Student: Which surface of the target does this nanobody cover?

Tutor: A mostly helical patch, with an adjoining loop, on the glycerol operon regulatory protein from Nesterenkonia. The structures and outcomes here are all predictions, untested by experiment.

Student: The target sequence is: MTEQQGSGEAAAPGATTGAAMPSATTPGTTAPSPVTPKTARRRAAGVQSVDRALEILEVIHAHGGQLSLSELATQTGLPAPTAHRLLRTMIAKGYIRQLANRSYCLGEKLILLGEAAAARA

The starting nanobody is: QVQLVESGGALVQPGGSLRLSCAASGFLSSLDVMQWYRQAPGKEREWVAGINLKRGTNSYEDSVEGRFTISRDDARNTVYLQMNSLKPEDTAVYYCAANIYLSLVRKAEYWGQGTQVTVSS

The predicted pose of the binder on its target:
């Protein structure tokens, strides 16, 4: 079978199957030195920031469209200050909106991007 | 299939302590998150605390932070909720929930049957 992490989030029932993004390439251990490249791992920091922001969007979607800061921190495993900083940036860019109950939901820019993506399909 | 069994709910006096347990069994390929919810009579279910099992990070709802502590015993696939300084408003059925992320946008979610906590004189 291709991916082990499969399942959907139907509202009521438990387990379903879905797709996962495999990351089979592990570049961290094979750097310029024969053993360990010290500076080659710098890419992880830049890539991680993008990964973290995208994960926040995906986690909100998986949980019915809104989550509190603490719930997001739990689900993503990010420290709460880190998650909060990312959320503020994403709010400023229109990807996230904070609700009156202080939960966070997906922002309107995603509708526009989704329409553009659907038009190319 | 993952099964969750809560235990430890009881009647206690205000200011008392309880420890709830949530034992996971069944097909345990890779639990990502375990969390506690509660539902007081006539109210909606609310999130209380969570632990990201992959990252080891914990988060709490504001009203319980400092009084409740979530922890884990990986050998027994069990998560605990230590509840100190209990107040009458903590009276609720406490539910354990667990997530497995099957992809970035899909999760499997499992719920226990709940355990009653009553705080009254």
């Amino acid at each position: 079978m291709t991916e082990q992490q499969g399942s959907g989030e139907a509202a009521a029932p438990g387990a379903t199957t879905g797709a996962a993004m495999p990351s089979a390439t592990t570049p961290g251990t094979t750097a310029p030195s024969p053993v360990t490249p010290k500076t080659a791992r710098r890419r992880a920091a830049g890539v991680q920031s993008v990964d973290r922001a995208l994960e926040i969007l995906e986690v909100i979607h998986a949980h019915g469209g809104q989550l509190s800061l603490s719930e997001l921190a739990t689900q993503t495993g990010l420290p709460a200050p880190t998650a909060h900083r990312l959320l503020r940036t994403m709010i400023a860019k229109g990807y996230i909106r904070q609700l009156a109950n202080r939960s966070y939901c997906l922002g309107e820019k995603l509708i526009l991007l989704g329409e553009a993506a659907a038009a190319r399909a | 299939q993952v099964q969750l069994v809560e235990s430890g709910g009881a009647l206690v006096q205000p200011g008392g302590s309880l420890r709830l347990s949530c034992a996971a069994s069944g097909f345990l390929s890779s639990l990502d998150v375990m969390q506690w919810y509660r539902q007081a009579p006539g109210k909606e279910r609310e999130w209380v605390a969570g632990i990201n099992l992959k990252r080891g990070t914990n988060s709490y709802e504001d009203s319980v932070e400092g009084r409740f502590t979530i922890s884990r015993d990986d050998a027994r696939n069990t998560v605990y909720l230590q509840m100190n300084s209990l107040k009458p408003e903590d009276t609720a059925v406490y539910y354990c929930a667990a997530n497995i992320y099957l992809s970035l946008v899909r999760k499997a979610e499992y719920w226990g049957q709940g355990t009653q906590v009553t705080v009254s004189s």

How are they numbered?

Tutor: Sequentially along each chain, with no antibody numbering scheme. Every mutation is in the binder.

Student: In CDR3, Lys107 rests against target Ala62 and His63. If p.Lys107Met were built, would it beat the starting design?

Tutor: Probably not; it is predicted to fall far short, with no reliable binding pose. Methionine is similarly long but neutral, so lysine's charged tip may matter.

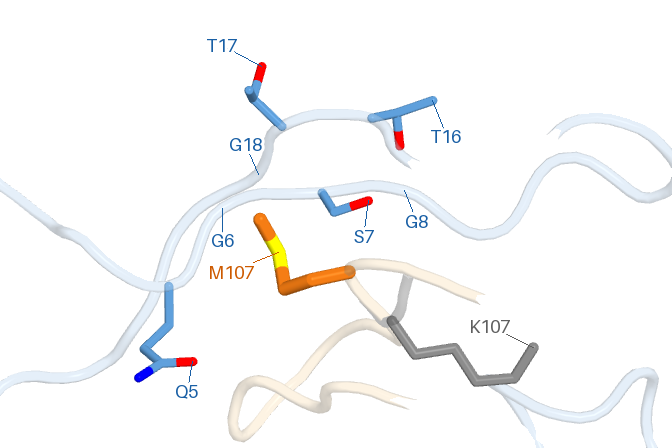
p.Lys107Met overlaid on the earlier pose, with the old side chain gray, the new one orange, and target residues, including Gln5 and Thr16, blue. These views use one predicted model apiece and draw its polar contacts as dashes; the text counts only contacts that most of the models share.

Student: Binder Leu104 touches target Glu58. Would switching to p.Leu104Lys improve things?

Tutor: No, it is predicted to be a lateral change. The pose shifts and lysine still lies against that glutamate, with no salt bridge despite their opposite charges. We keep the starting design.

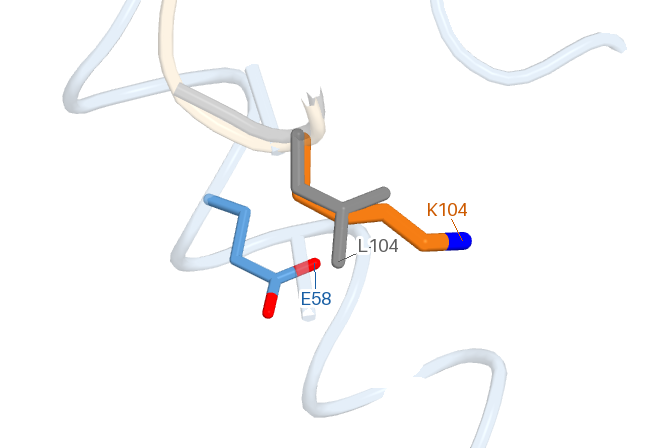
p.Leu104Lys beside target Glu58, with the old binder overlaid on the new pose.

Student: In CDR2, Ser59 contacts target Ser70. Would p.Ser59Thr raise or lower binding?

Tutor: Neither; predicted binding is about the same. Threonine adds contact with target Ala73 and hydrogen bonds to target Thr74 and the Ser70 backbone. But the pose shifts and binder Val105 leaves target Glu58, so gains and losses may cancel. Serine stays.

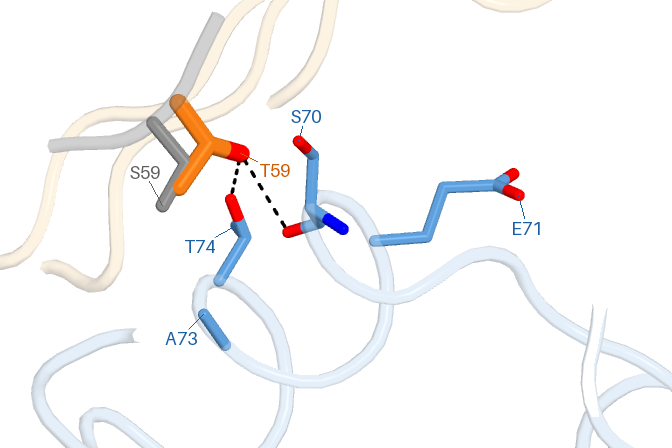
p.Ser59Thr with target Ser70, Glu71, Ala73 and Thr74.

Student: In CDR3, Ser103 has no lasting contact, while Val105 meets target Glu58 and His61. What would you expect from p.Ser103Arg with p.Val105Gly?

Tutor: Expect stronger binding, probably; this becomes the best design so far. Arginine finds no steady partner, glycine only grazes the helix, and binder Leu104 slips off target Glu58. These contacts don't explain the gain, and neither mutation can take sole credit.

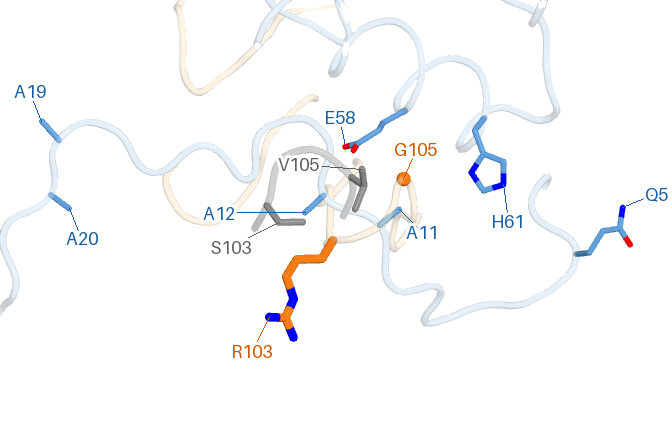
p.Ser103Arg and p.Val105Gly, with target residues including Glu58 and His61.

Student: Binder Gly50, in CDR2, brushes target Thr74, and Leu102, in CDR3, has no steady partner. Would p.Gly50Asn with p.Leu102Arg beat the best design so far?

Tutor: Probably not; predicted binding is far weaker, and no convincing pose emerges. Asparagine may crowd the interface, but either mutation could be responsible. Both are dropped.

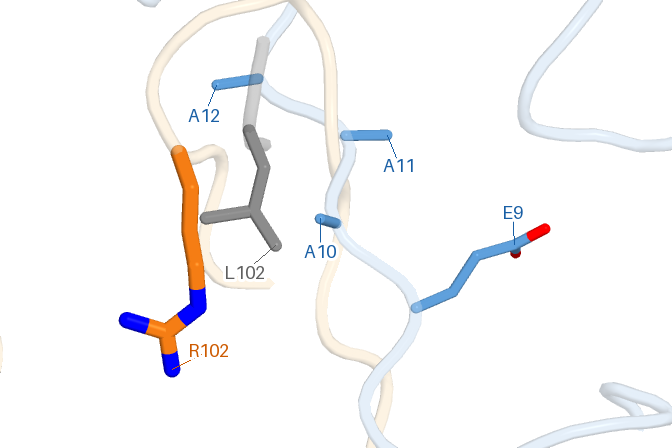
p.Leu102Arg overlaid on the earlier pose, near target Glu9 through Ala12.

Student: Binder Ser59 still sits against target Ser70. Would adopting p.Ser59His improve our binder?

Tutor: Yes, a predicted improvement, and it carries forward. In a shifted pose, histidine contacts target Ser70 and Ala73 and hydrogen-bonds to target Thr74 and the Leu78 backbone. Its polar ring seems to span the gap between helix and loop.

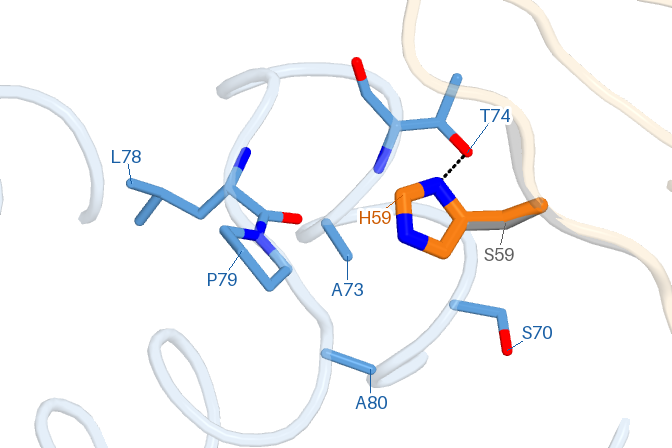
p.Ser59His near target Ser70, Thr74 and Leu78, with the old binder overlaid on the new pose.

Student: With that histidine bonded to both helix and loop, would p.His59Tyr raise or lower binding?

Tutor: Lower it sharply, the prediction says, leaving no dependable pose. Tyrosine is longer and lacks the ring nitrogens, so it probably cannot fit and bond the same way. Histidine stays.

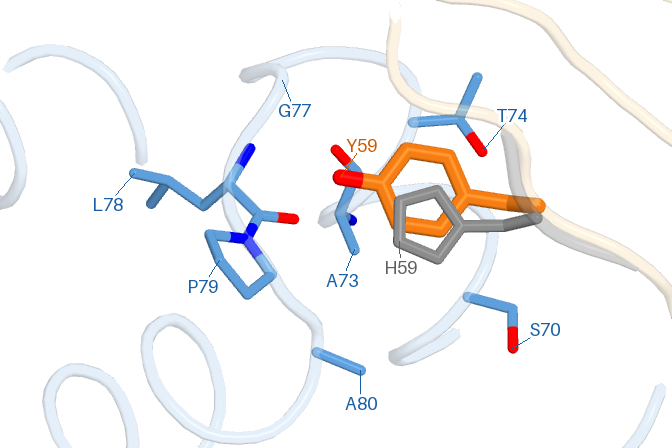
p.His59Tyr overlaid on the earlier pose, near target Ser70, Thr74 and Leu78.

Student: In CDR2, Asn52 hydrogen-bonds to the backbone of target Thr74 and Gln75 and touches target Gly77. What would you expect from p.Asn52Thr?

Tutor: Expect much weaker binding, so asparagine stays. The pose becomes uncertain. Threonine is shorter and branched, and likely cannot reproduce the amide's backbone bonds at the helix end.

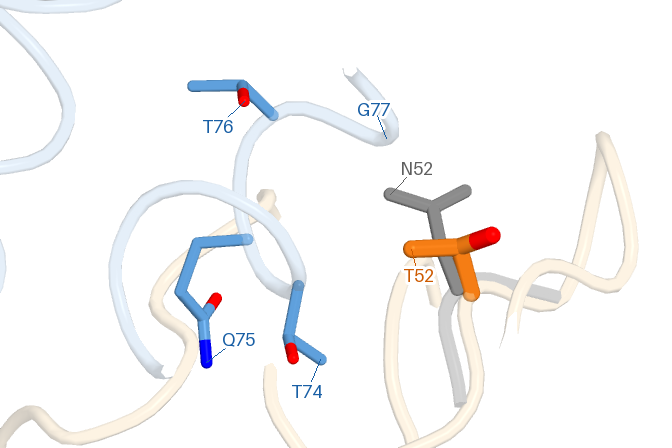
p.Asn52Thr overlaid on the earlier pose, beside target Thr74 through Gly77.

Student: Binder His59 links target Thr74 and Leu78, while Asn99, in CDR3, hydrogen-bonds to target Gln75. Would p.His59Ser with p.Asn99Thr beat the best design so far?

Tutor: Probably not; it is predicted to fall far short, and is set aside. The binder sits differently, with serine keeping just the bond to target Thr74 and threonine hardly reaching target Gln75. Both losses may contribute.

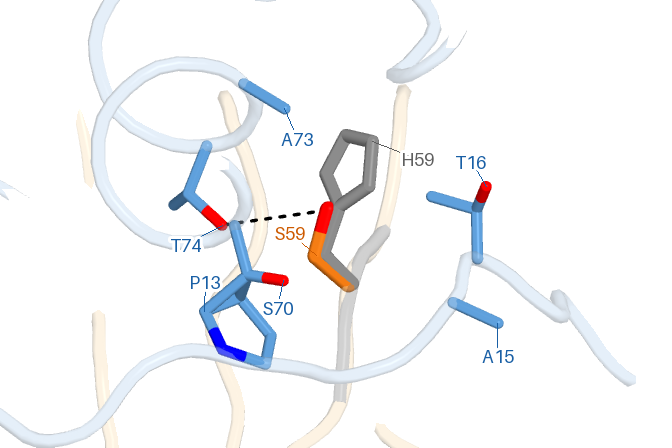
p.His59Ser near target Ser70, Ala73 and Thr74, with the old binder overlaid on the new pose.

Student: Binder Leu104 now only skims target His61. Would switching to p.Leu104Asn help?

Tutor: No, it is a large predicted setback without a credible pose, so leucine stays. Such a faint contact doesn't explain that. Since lysine is tolerated in the starting design, a longer hydrocarbon portion may support the loop's shape.

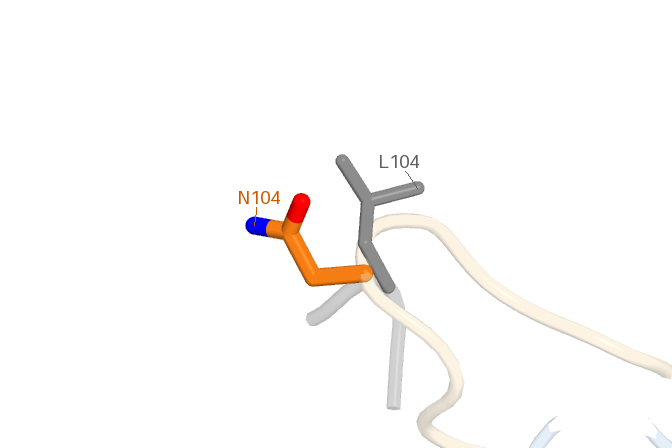
p.Leu104Asn, with no target residue close enough to draw.

Student: Binder Lys107 still leans on target Ala62 and His63. Would p.Lys107Asp raise or lower binding?

Tutor: It is expected to lower it greatly, with no trustworthy pose. Aspartate and methionine both remove the positive charge, which suggests that the charge matters, though no salt bridge accounts for it. We keep lysine.

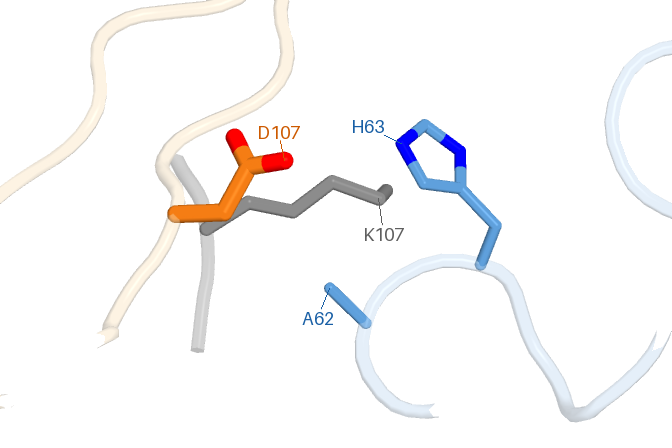
p.Lys107Asp overlaid on the earlier pose, beside target Ala62 and His63.

Student: Binder Gly50 just reaches target Thr74. What would you expect from p.Gly50Glu?

Tutor: Expect far weaker binding, with no clear placement on the target. A long, charged side chain probably has too little room here. Glycine stays.

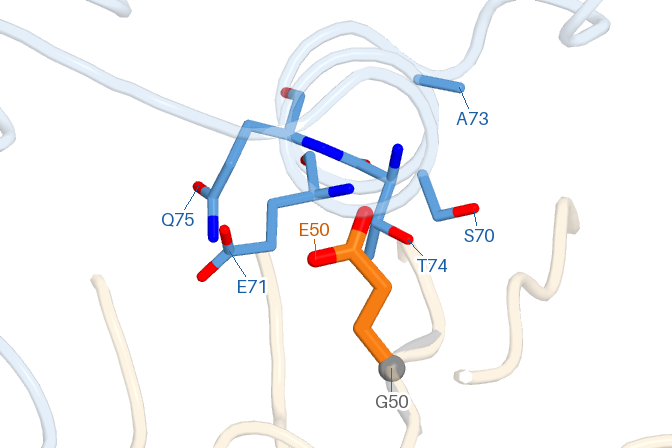
p.Gly50Glu overlaid on the earlier pose, near target Glu71, Thr74 and Gln75.

Student: In CDR2, Thr57 grazes target Gly77. If p.Thr57Val were built, would it beat the best design so far?

Tutor: Most likely, yes; it is predicted to bind better and takes over. Valine settles against target Gly77. As the pose shifts, binder His59 reaches target Pro79, and the backbone of binder Tyr60 bonds to target Ser70. Trading a hydroxyl for a methyl keeps the shape and may suit close contact with this loop.

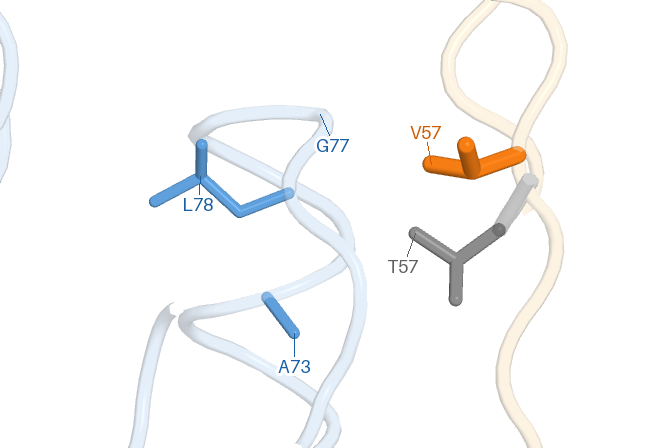
p.Thr57Val with target Ala73, Gly77 and Leu78.

Student: Binder His59 now contacts target Ser70, Ala73, Thr74, Pro79 and Ala80, plus the Leu78 backbone. Glu109, in CDR3, has no stable contact. Would p.His59Ser with p.Glu109Asp be an improvement?

Tutor: No, a major predicted setback, and neither is kept. Serine bonds to target Ser70 and Thr74 but misses the loop, and binder Tyr101 loses its bond to target His63. Losing histidine is the likelier cause, although aspartate's effect isn't isolated.

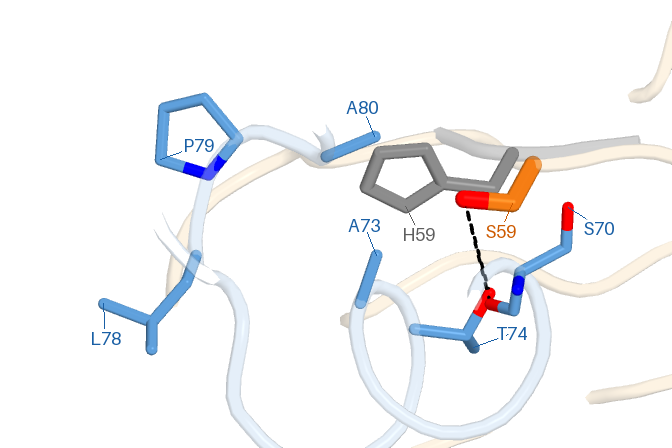
p.His59Ser with target Ser70, Ala73, Thr74 and Leu78 through Ala80.

Student: Given binder Gly50's light contact with target Thr74, would p.Gly50Ser raise or lower binding?

Tutor: Lower it, most likely; the predicted drop is large and the pose unresolved. Even serine seems too big, or the binder may need glycine's backbone freedom. Glycine remains.

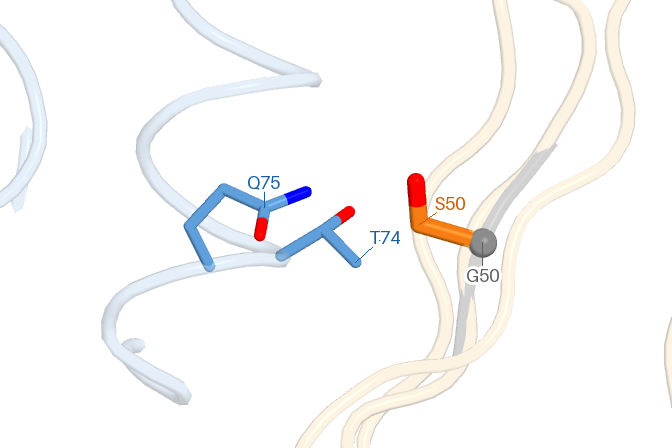
p.Gly50Ser overlaid on the earlier pose, beside target Thr74 and Gln75.

Student: Which design ranks highest overall?

Tutor: The one carrying p.Thr57Val, p.Ser59His, p.Ser103Arg and p.Val105Gly. It is predicted to bind far better than the start, with moderate confidence in its interface.

Its sequence is: QVQLVESGGALVQPGGSLRLSCAASGFLSSLDVMQWYRQAPGKEREWVAGINLKRGVNHYEDSVEGRFTISRDDARNTVYLQMNSLKPEDTAVYYCAANIYLRLGRKAEYWGQGTQVTVSS

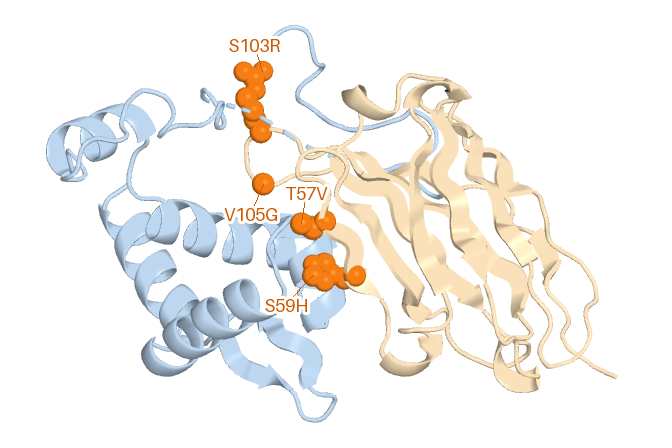
The final complex, with the target pale blue, the binder pale orange and the changed side chains as orange spheres.

Student: So what does this target want from a binder?

Tutor: The predictions favor a close CDR2 fit where the target's helix ends and its loop begins. On the binder, that means histidine at 59 to span both, asparagine at 52 for backbone hydrogen bonds, nonpolar valine at 57, and glycine at 50.

In the modelled complex, binder Gln35, Asn99 and Tyr101 also offer polar groups to target Gln75, binder Trp47 lays its ring against the helix, and binder Arg55 forms a salt bridge with target Glu55.

In CDR3, the predictions favor keeping Lys107 and Leu104, with Arg103 and Gly105 taken as a pair. They argue against adding a side chain at binder position 50, shortening 52, putting tyrosine or serine at 59, placing asparagine at 104, or removing the positive charge at 107.